Designing a nanobody against an Enterococcus LexA-domain protein

A leucine sits among histidines, an asparagine and a lysine on the last helix of our target, a greasy side chain in polar company. The target is a LexA repressor DNA-binding domain-containing protein from Enterococcus, possibly shown here as just one domain, and the binder is a 120-residue nanobody.

Target sequence: MKTANRILLCIFNYRQEHDYSPAVREICGIVGLSSSSTVHKYMNRLREQKLINYVDGKSRTTTITAKGHKLVHELLNQHKKLSL

Starting nanobody: QVQLQESGGGLVQAGGSLRLSCAASGSTYRFNLMGWYRQAPGKQRELVAHSLNEDTIKYADSVKGRFTISRDNAKNTVYLQMNSLKPEDTAVYYCNALRLDSGLDILDYWGQGTQVTVSS

Predicted structure:
Amino acid sequence: MKTANRILLCIFNYRQEHDYSPAVREICGIVGLSSSSTVHKYMNRLREQKLINYVDGKSRTTTITAKGHKLVHELLNQHKKLSL
Amino acid sequence: QVQLQESGGGLVQAGGSLRLSCAASGSTYRFNLMGWYRQAPGKQRELVAHSLNEDTIKYADSVKGRFTISRDNAKNTVYLQMNSLKPEDTAVYYCNALRLDSGLDILDYWGQGTQVTVSS
């Protein structure tokens, strides 16, 4: 699975489990990236694609758009087709 | 562990309605995706409906407008309201639930199935 999609799934799952969004440091730990700047690059790409929103310089502000939720749904559905 | 138990299947005449329920037991987790698949004799298991949230739902084309999926997250339960049933809807209906673990691995759970038989 592409790293950007893993980050999207991480944000989605974190928000479902908590009533707040993950910090970038937490995303690093969950997806196995050592660099926050690498996570920031992927998050900016996801924002450019209109999959997420966040406020630069503020922690825990990431939200998932309706388009982002549709991609999450497709990623999980595609797994089911391949697994069974 | 997690076990999924379907209920609400049975025999119904064409044009009738049934409401399927599926409760998850042995889990305190919210499931990311819950839904229904079905398998008729001699056919492959196919998607009927699944729901990520209230606004993100997929239906098979053959059931759109007749079936409605809904969830009660407090009860870890998913429902399938089946209206205007046709003999072609005859199948074993399987509940399915999926969650991501802390490492983003996908955990996939299936019920044992409930028979729906639609007679003409």
């Amino acid at each position: 699975m592409k790293t950007a999609n893993r980050i999207l799934l991480c944000i989605f799952n974190y928000r479902q489990e908590h009533d707040y969004s993950p910090a970038v440091r937490e995303i690093c730990g969950i997806v196995g990236l050592s660099s926050s700047s690498t996570v920031h690059k992927y998050m900016n790409r996801l924002r450019e694609q209109k999959l997420i929103n966040y406020v630069d310089g503020k922690s825990r502000t990431t939200t998932i758009t309706a388009k982002g939720h549709k991609l999450v749904h497709e990623l999980l559905n595609q797994h089911k087709k391949l697994s069974l | 562990q997690v076990q999924l138990q379907e209920s609400g299947g049975g025999l119904v005449q064409a044009g009738g309605s049934l409401r399927l329920s599926c409760a998850a037991s042995g889990s305190t987790y919210r499931f990311n995706l819950m839904g229904w698949y079905r398998q008729a004799p001699g056919k492959q298991r196919e998607l009927v409906a699944h729901s990520l949230n209230e606004d993100t739902i997929k239906y098979a084309d053959s059931v759109k407008g007749r079936f409605t999926i809904s969830r009660d997250n407090a009860k870890n339960t998913v429902y399938l309201q089946m209206n205007s049933l046709k003999p072609e809807d005859t199948a074993v209906y399987y509940c399915n639930a999926l969650r991501l673990d802390s490492g983003l691995d996908i955990l996939d759970y299936w019920g044992q199935g409930t028979q729906v038989t639609v007679s003409s």

Residues are numbered sequentially along each chain, not by an antibody scheme. All structures are computed, and each gain or loss in binding is a model's judgment of the interface, not a measurement.

That leucine is the target's L76. At the start, the nanobody's CDR3 runs past it, from K80 across to the helix bearing R6, L9, C10 and N13. CDR2 lies against the target's H73, and CDR1 reaches F12 and Q16. Each variant is made from the working design, the highest-ranked so far, and compared with it.

1. What does L52G do in CDR2? Prediction: the variant ranks lower. The binder's leucine fills a patch formed by target F12, H69, V72 and H73, whereas glycine only grazes H73. Neighbors pick up contacts, including a hydrogen bond from binder N53 to target Q16, but binder N32 loses its bond to target N13. The new contacts apparently cannot replace a hydrophobic side chain in this patch, so L52 stays.

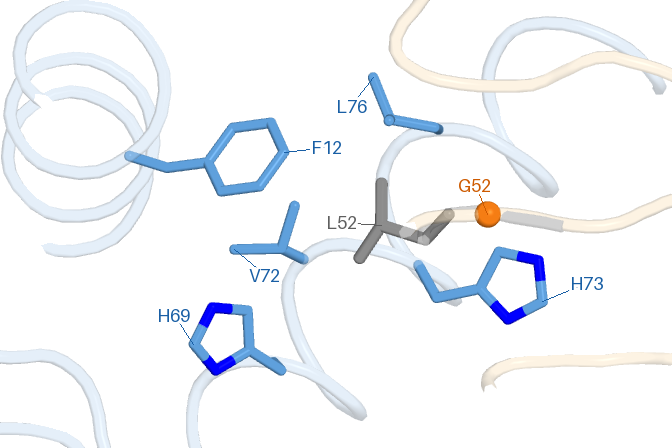
L52G near target F12, H69, V72 and H73, with the old side chain in gray, the new one in orange and target residues in blue. Here and below, any dashes link polar atoms that lie close in one sampled model; the text counts only contacts that most of the models share.

2. How does I106Y fare in CDR3? Prediction: the modelled interface improves. Isoleucine rests against target H79 alone, while tyrosine spans both H79 and L76. Binder L98 also gains H79, although binder L100 lets go of L76. A broad aromatic ring probably suits a surface that pairs a histidine ring with a leucine. I106Y enters the working design.

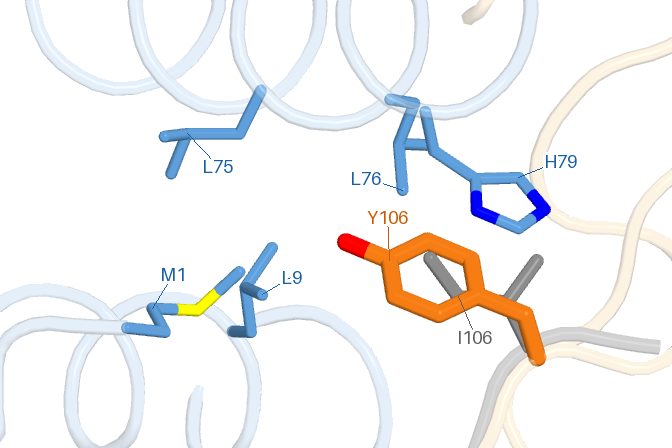
I106Y with target L9, L75, L76 and H79.

3. What follows from N53Y in CDR2? Prediction: the variant underperforms in silico. The asparagine hardly meets target H69, and the tyrosine settles against target F12 and Q16. But the pose shifts: despite some new contacts elsewhere, binder N32 leaves F12, and binder H50 loses its hydrogen bond and packing with target H73. Accommodating the ring seems to cost more than it brings, and N53 is kept.

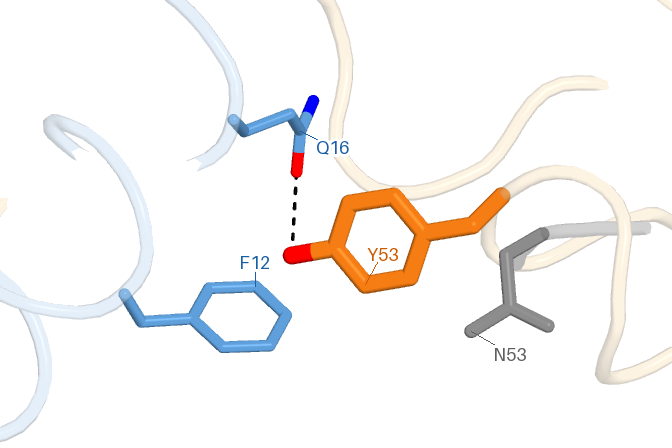
N53Y with target F12 and Q16, the old binder overlaid on the new pose.

4. What about L33Y in CDR1? Prediction: the variant ranks far lower. The binder's leucine meets target L76. Tyrosine keeps that contact and adds target K80, while binder L52 slips off target H69. These small differences do not explain so large a drop, though the ring may be too bulky this near the center of the interface. The change is dropped.

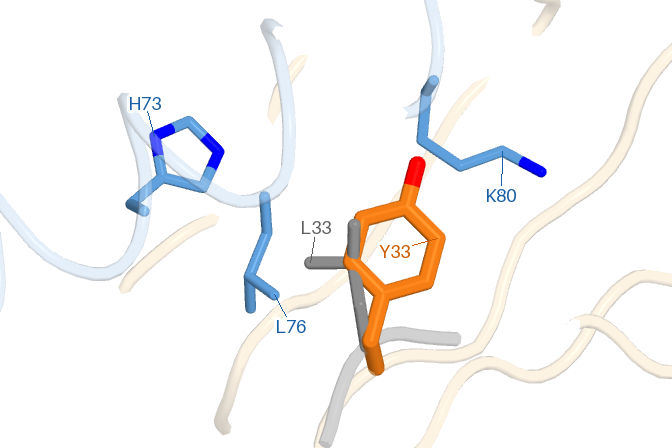
L33Y beside target H73, L76 and K80.

5. Does I57M in CDR2 make a difference? Prediction: the ranking is essentially unchanged. Isoleucine and methionine both just brush target H73, so this swap of hydrophobic side chains probably has little to act on. The working design keeps I57.

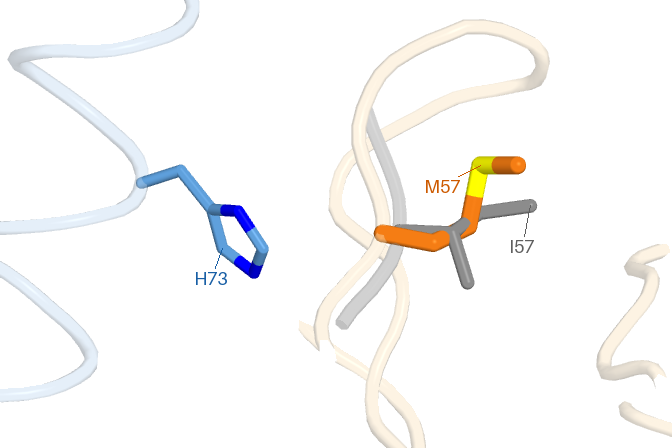
I57M and target H73.

6. What happens with T56L, one position earlier? Prediction: the variant is expected to bind more tightly. Threonine contacts only target H73, but leucine extends along that helix to H69 and K70 as well, while binder L52 gives up H69. Histidine faces and the carbon stem of a lysine offer nonpolar surface, which the larger, greasier side chain likely covers better. T56L joins I106Y in the working design.

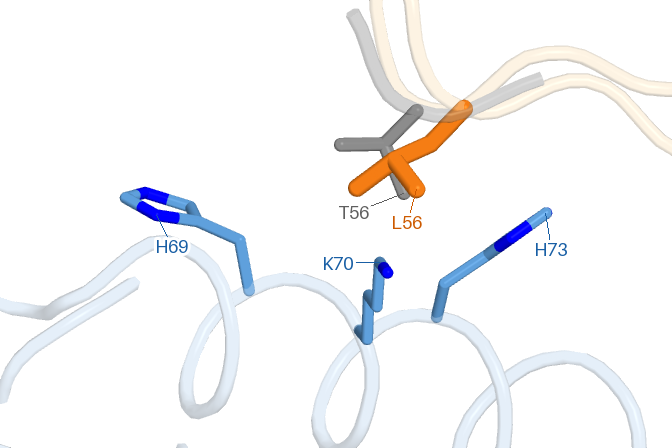
T56L with target H69, K70 and H73.

7. How does the model rate L104Q in CDR3? Prediction: the interface deteriorates sharply. Leucine nestles among the target's R6, C10 and I30, and glutamine retains only R6. A few contacts form elsewhere, but distant binder H50 loses its bond to target H73 and its packing with H73 and N77. A polar amide seems a poor match for cysteine and isoleucine, and losing this anchor may unsettle the whole binder. L104 remains.

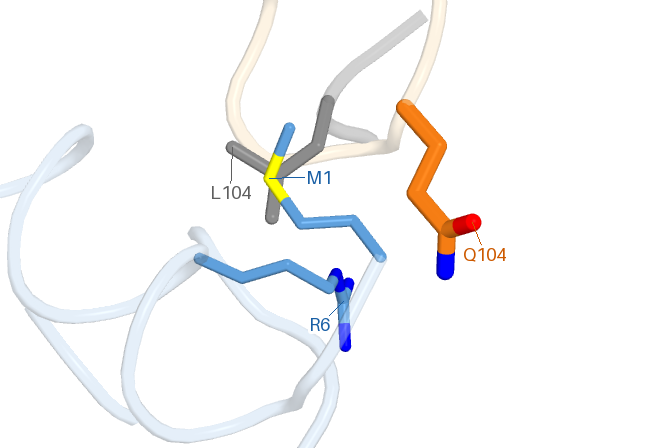
L104Q with target M1 and R6, the old binder superimposed on the new pose.

8. What does L33R bring to CDR1? Prediction: the variant underperforms by a wide margin. With leucine, this position touches target L76. With arginine, the model cannot place the binder reliably, so there are no new contacts to interpret. Positive charge near target K80 could hurt, but neutral tyrosine also fares badly, making size or shape the more plausible shared cause. The leucine is retained.

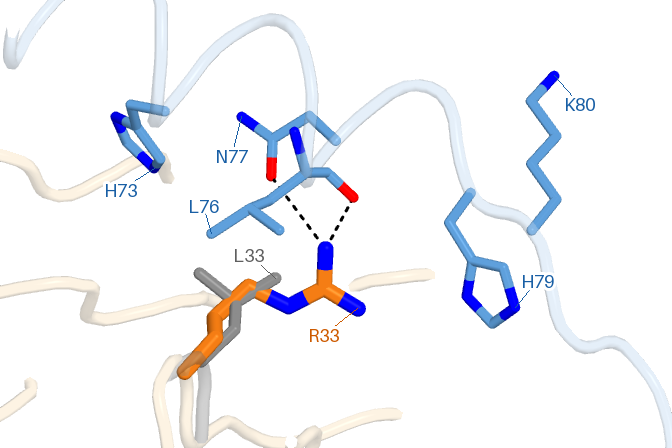
L33R near target H73, L76, N77, H79 and K80.

9. What is the effect of the CDR3 charge reversal D101R? Prediction: binding is modelled as weaker. Neither side chain does more than skim target N13. Binder L104 gains target L9, while binder L33 loses target L76. The contacts give no clear cause, though extra positive charge may be unwelcome near the helix carrying the target's R6. D101 stays.

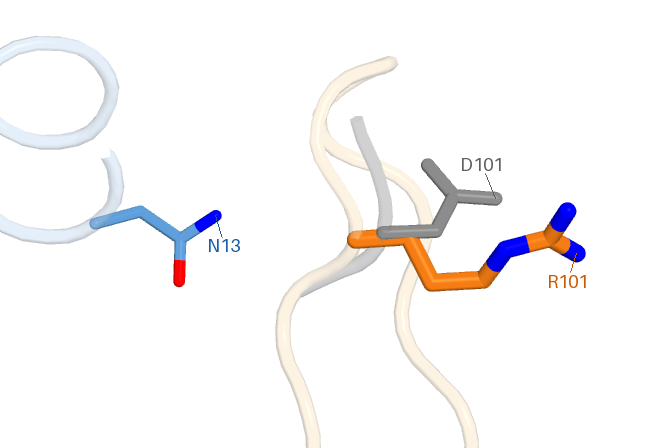
D101R beside target N13.

10. How does L100M turn out in CDR3? Prediction: it outperforms the working design in silico. Both residues lie against target L9 and N13 and hydrogen-bond to N13 through their backbone. Methionine also reaches target L76, restoring the contact lost with I106Y, and binder R30 now leans on target Q16. The longer, flexible side chain appears well suited to bridging the two helices. The working design becomes T56L+L100M+I106Y.

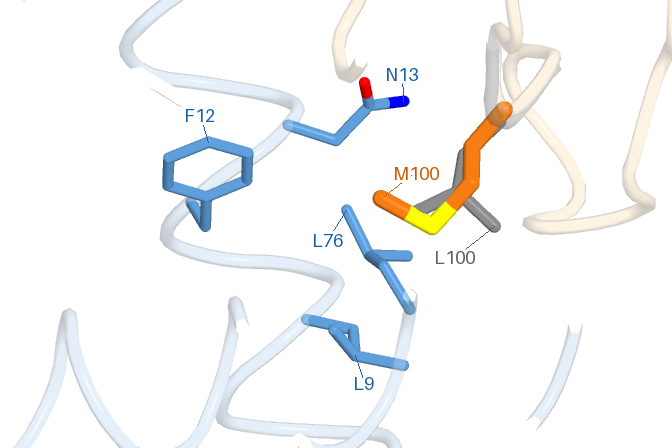
L100M among target L9, F12, N13 and L76.

11. What comes of Y106Q in CDR3? Prediction: the variant is expected to bind much more weakly. Glutamine stays against target H79 and even hydrogen-bonds to it, but it lacks tyrosine's contact with target L76. Binder L98 loses L76 too. Covering that leucine seems to be worth more than an added polar bond, and Y106 is kept.

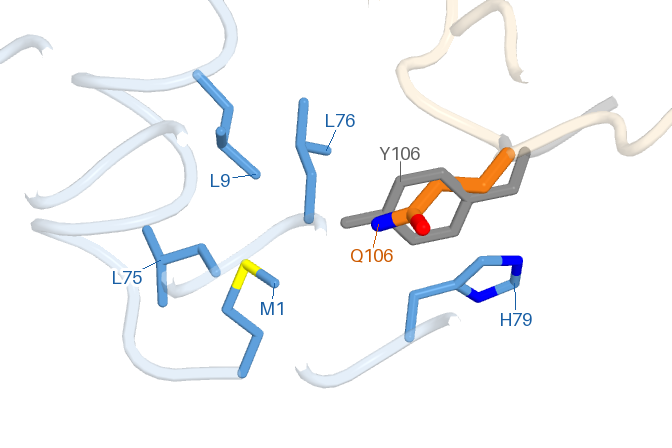
Y106Q with target L9, L75, L76 and H79.

12. Does G103E matter in CDR3? Prediction: the variant ranks about level with the working design. Glycine lies at the fringe of target R6, so a salt bridge is conceivable, but glutamate makes no consistent contact with the target. It probably faces solvent, and the change is not adopted.

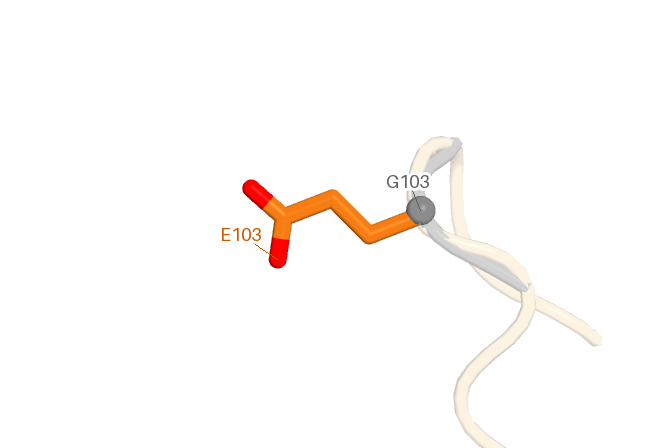
G103E, with no target residue close enough to be drawn.

13. What does L98V do, earlier in the same loop? Prediction: the modelled interface deteriorates. Leucine fits against target L76, H79 and K80, all of which the shorter valine scarcely reaches. Binder M100 also loses target L76, binder R30 loses target Q16, and the backbone bond from binder D101 to target N13 disappears. Leucine's length likely both fills this spot and steadies the loop, so it stays.

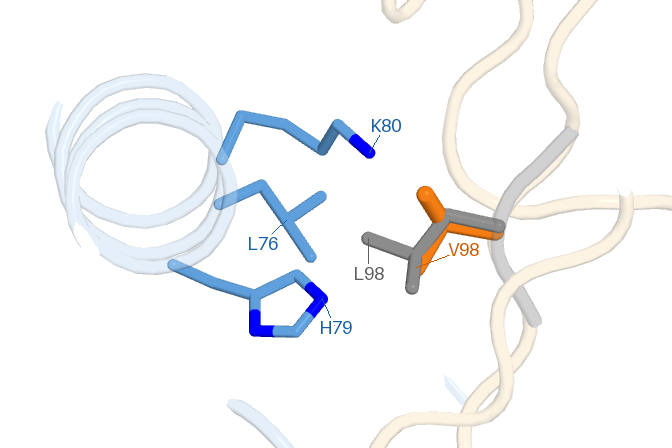
L98V facing target L76, H79 and K80.

14. How does Y106V compare? Prediction: the variant ranks much lower. Valine keeps target H79 but, unlike tyrosine, misses L76. Binder L98 loses both of those residues, and binder D108 loses its hydrogen bond to H79. Being hydrophobic is evidently not enough: isoleucine, glutamine and valine all fall short of L76, and all trail tyrosine, which remains in place.

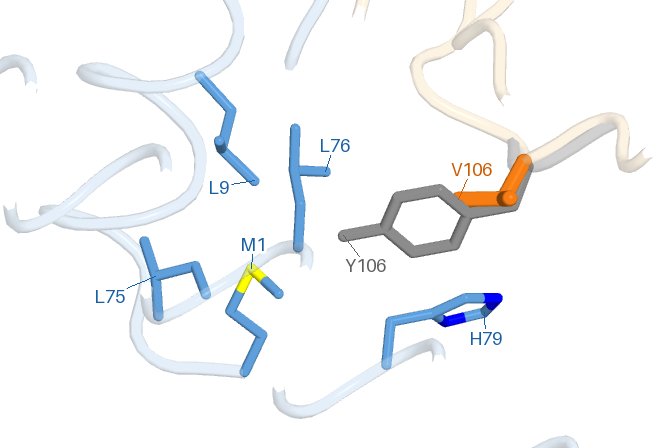
Y106V alongside target L9, L75, L76 and H79.

15. What is the result of Y29R in CDR1? Prediction: the ranking hardly moves. Tyrosine only skirts target E17, while arginine lies against it and forms a salt bridge. However, binder R99 loses its own bridge to E17. One arginine seems simply to replace another as the glutamate's partner, and the working design keeps Y29.

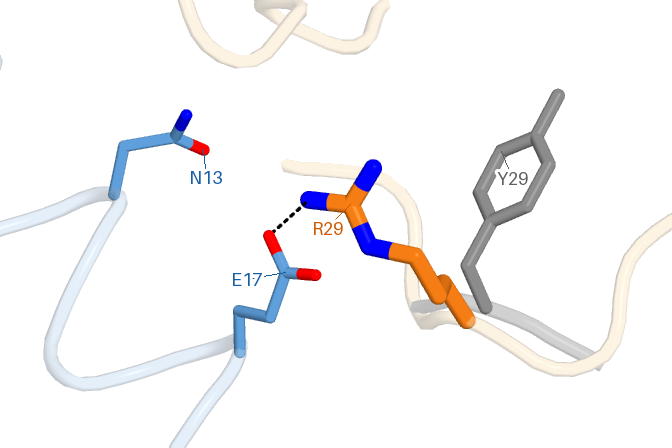
Y29R near target N13 and E17.

16. What happens with H50V in CDR2? Prediction: the variant underperforms in silico. Histidine sits snugly against target H73 and N77 and hydrogen-bonds to both, whereas valine can form no side-chain hydrogen bonds and is nearly out of reach. Binder K58 also loses target N77, and binder R99 loses its bridge to target E17. This polar spot appears to need both length and bonding groups, so H50 is retained.

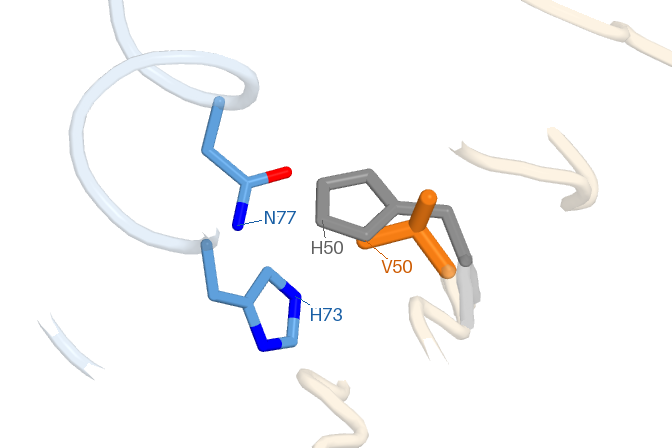
H50V with target H73 and N77.

The best design overall is T56L+L100M+I106Y. It ranks far above the starting nanobody, and the model is confident in its interface.

Final nanobody: QVQLQESGGGLVQAGGSLRLSCAASGSTYRFNLMGWYRQAPGKQRELVAHSLNEDLIKYADSVKGRFTISRDNAKNTVYLQMNSLKPEDTAVYYCNALRMDSGLDYLDYWGQGTQVTVSS

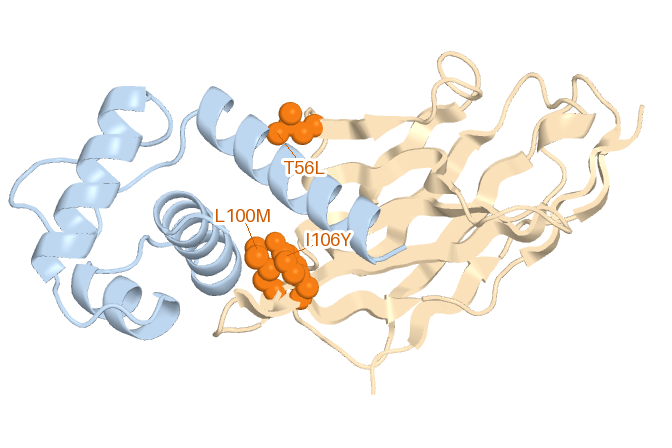
The final complex, with the target in pale blue, the binder in pale orange and the side chains that differ from the start as orange spheres.

What does this target want from a binder? The predictions favor close-fitting, largely nonpolar cover over the target's L76: leucine at binder positions 33 and 98, a methionine at 100 that also reaches target L9, and an aromatic ring at 106 that extends to target H79. On either side they favor more leucines, with binder L104 against target C10 and I30, binder L52 against target F12 and V72, and binder L56 along target H69, K70 and H73.

Among polar contacts, the predictions support keeping binder H50 bonded to target H73 and N77. The final model also has hydrogen bonds to target N13, a hydrogen bond from binder N96 and a salt bridge from binder D108 to target K80, and a bridge from binder R99 to target E17, though none of these is tested in isolation.

The predictions argue against shrinking binder positions 50, 52, 98 or 106, putting glutamine at 104 or 106, adding bulk at 33 or 53, and placing arginine at 101. The changes tried at binder positions 29, 57 and 103 make little difference. The computed gains come from side chains that reach a little more of the target's nonpolar surface while leaving the pose intact.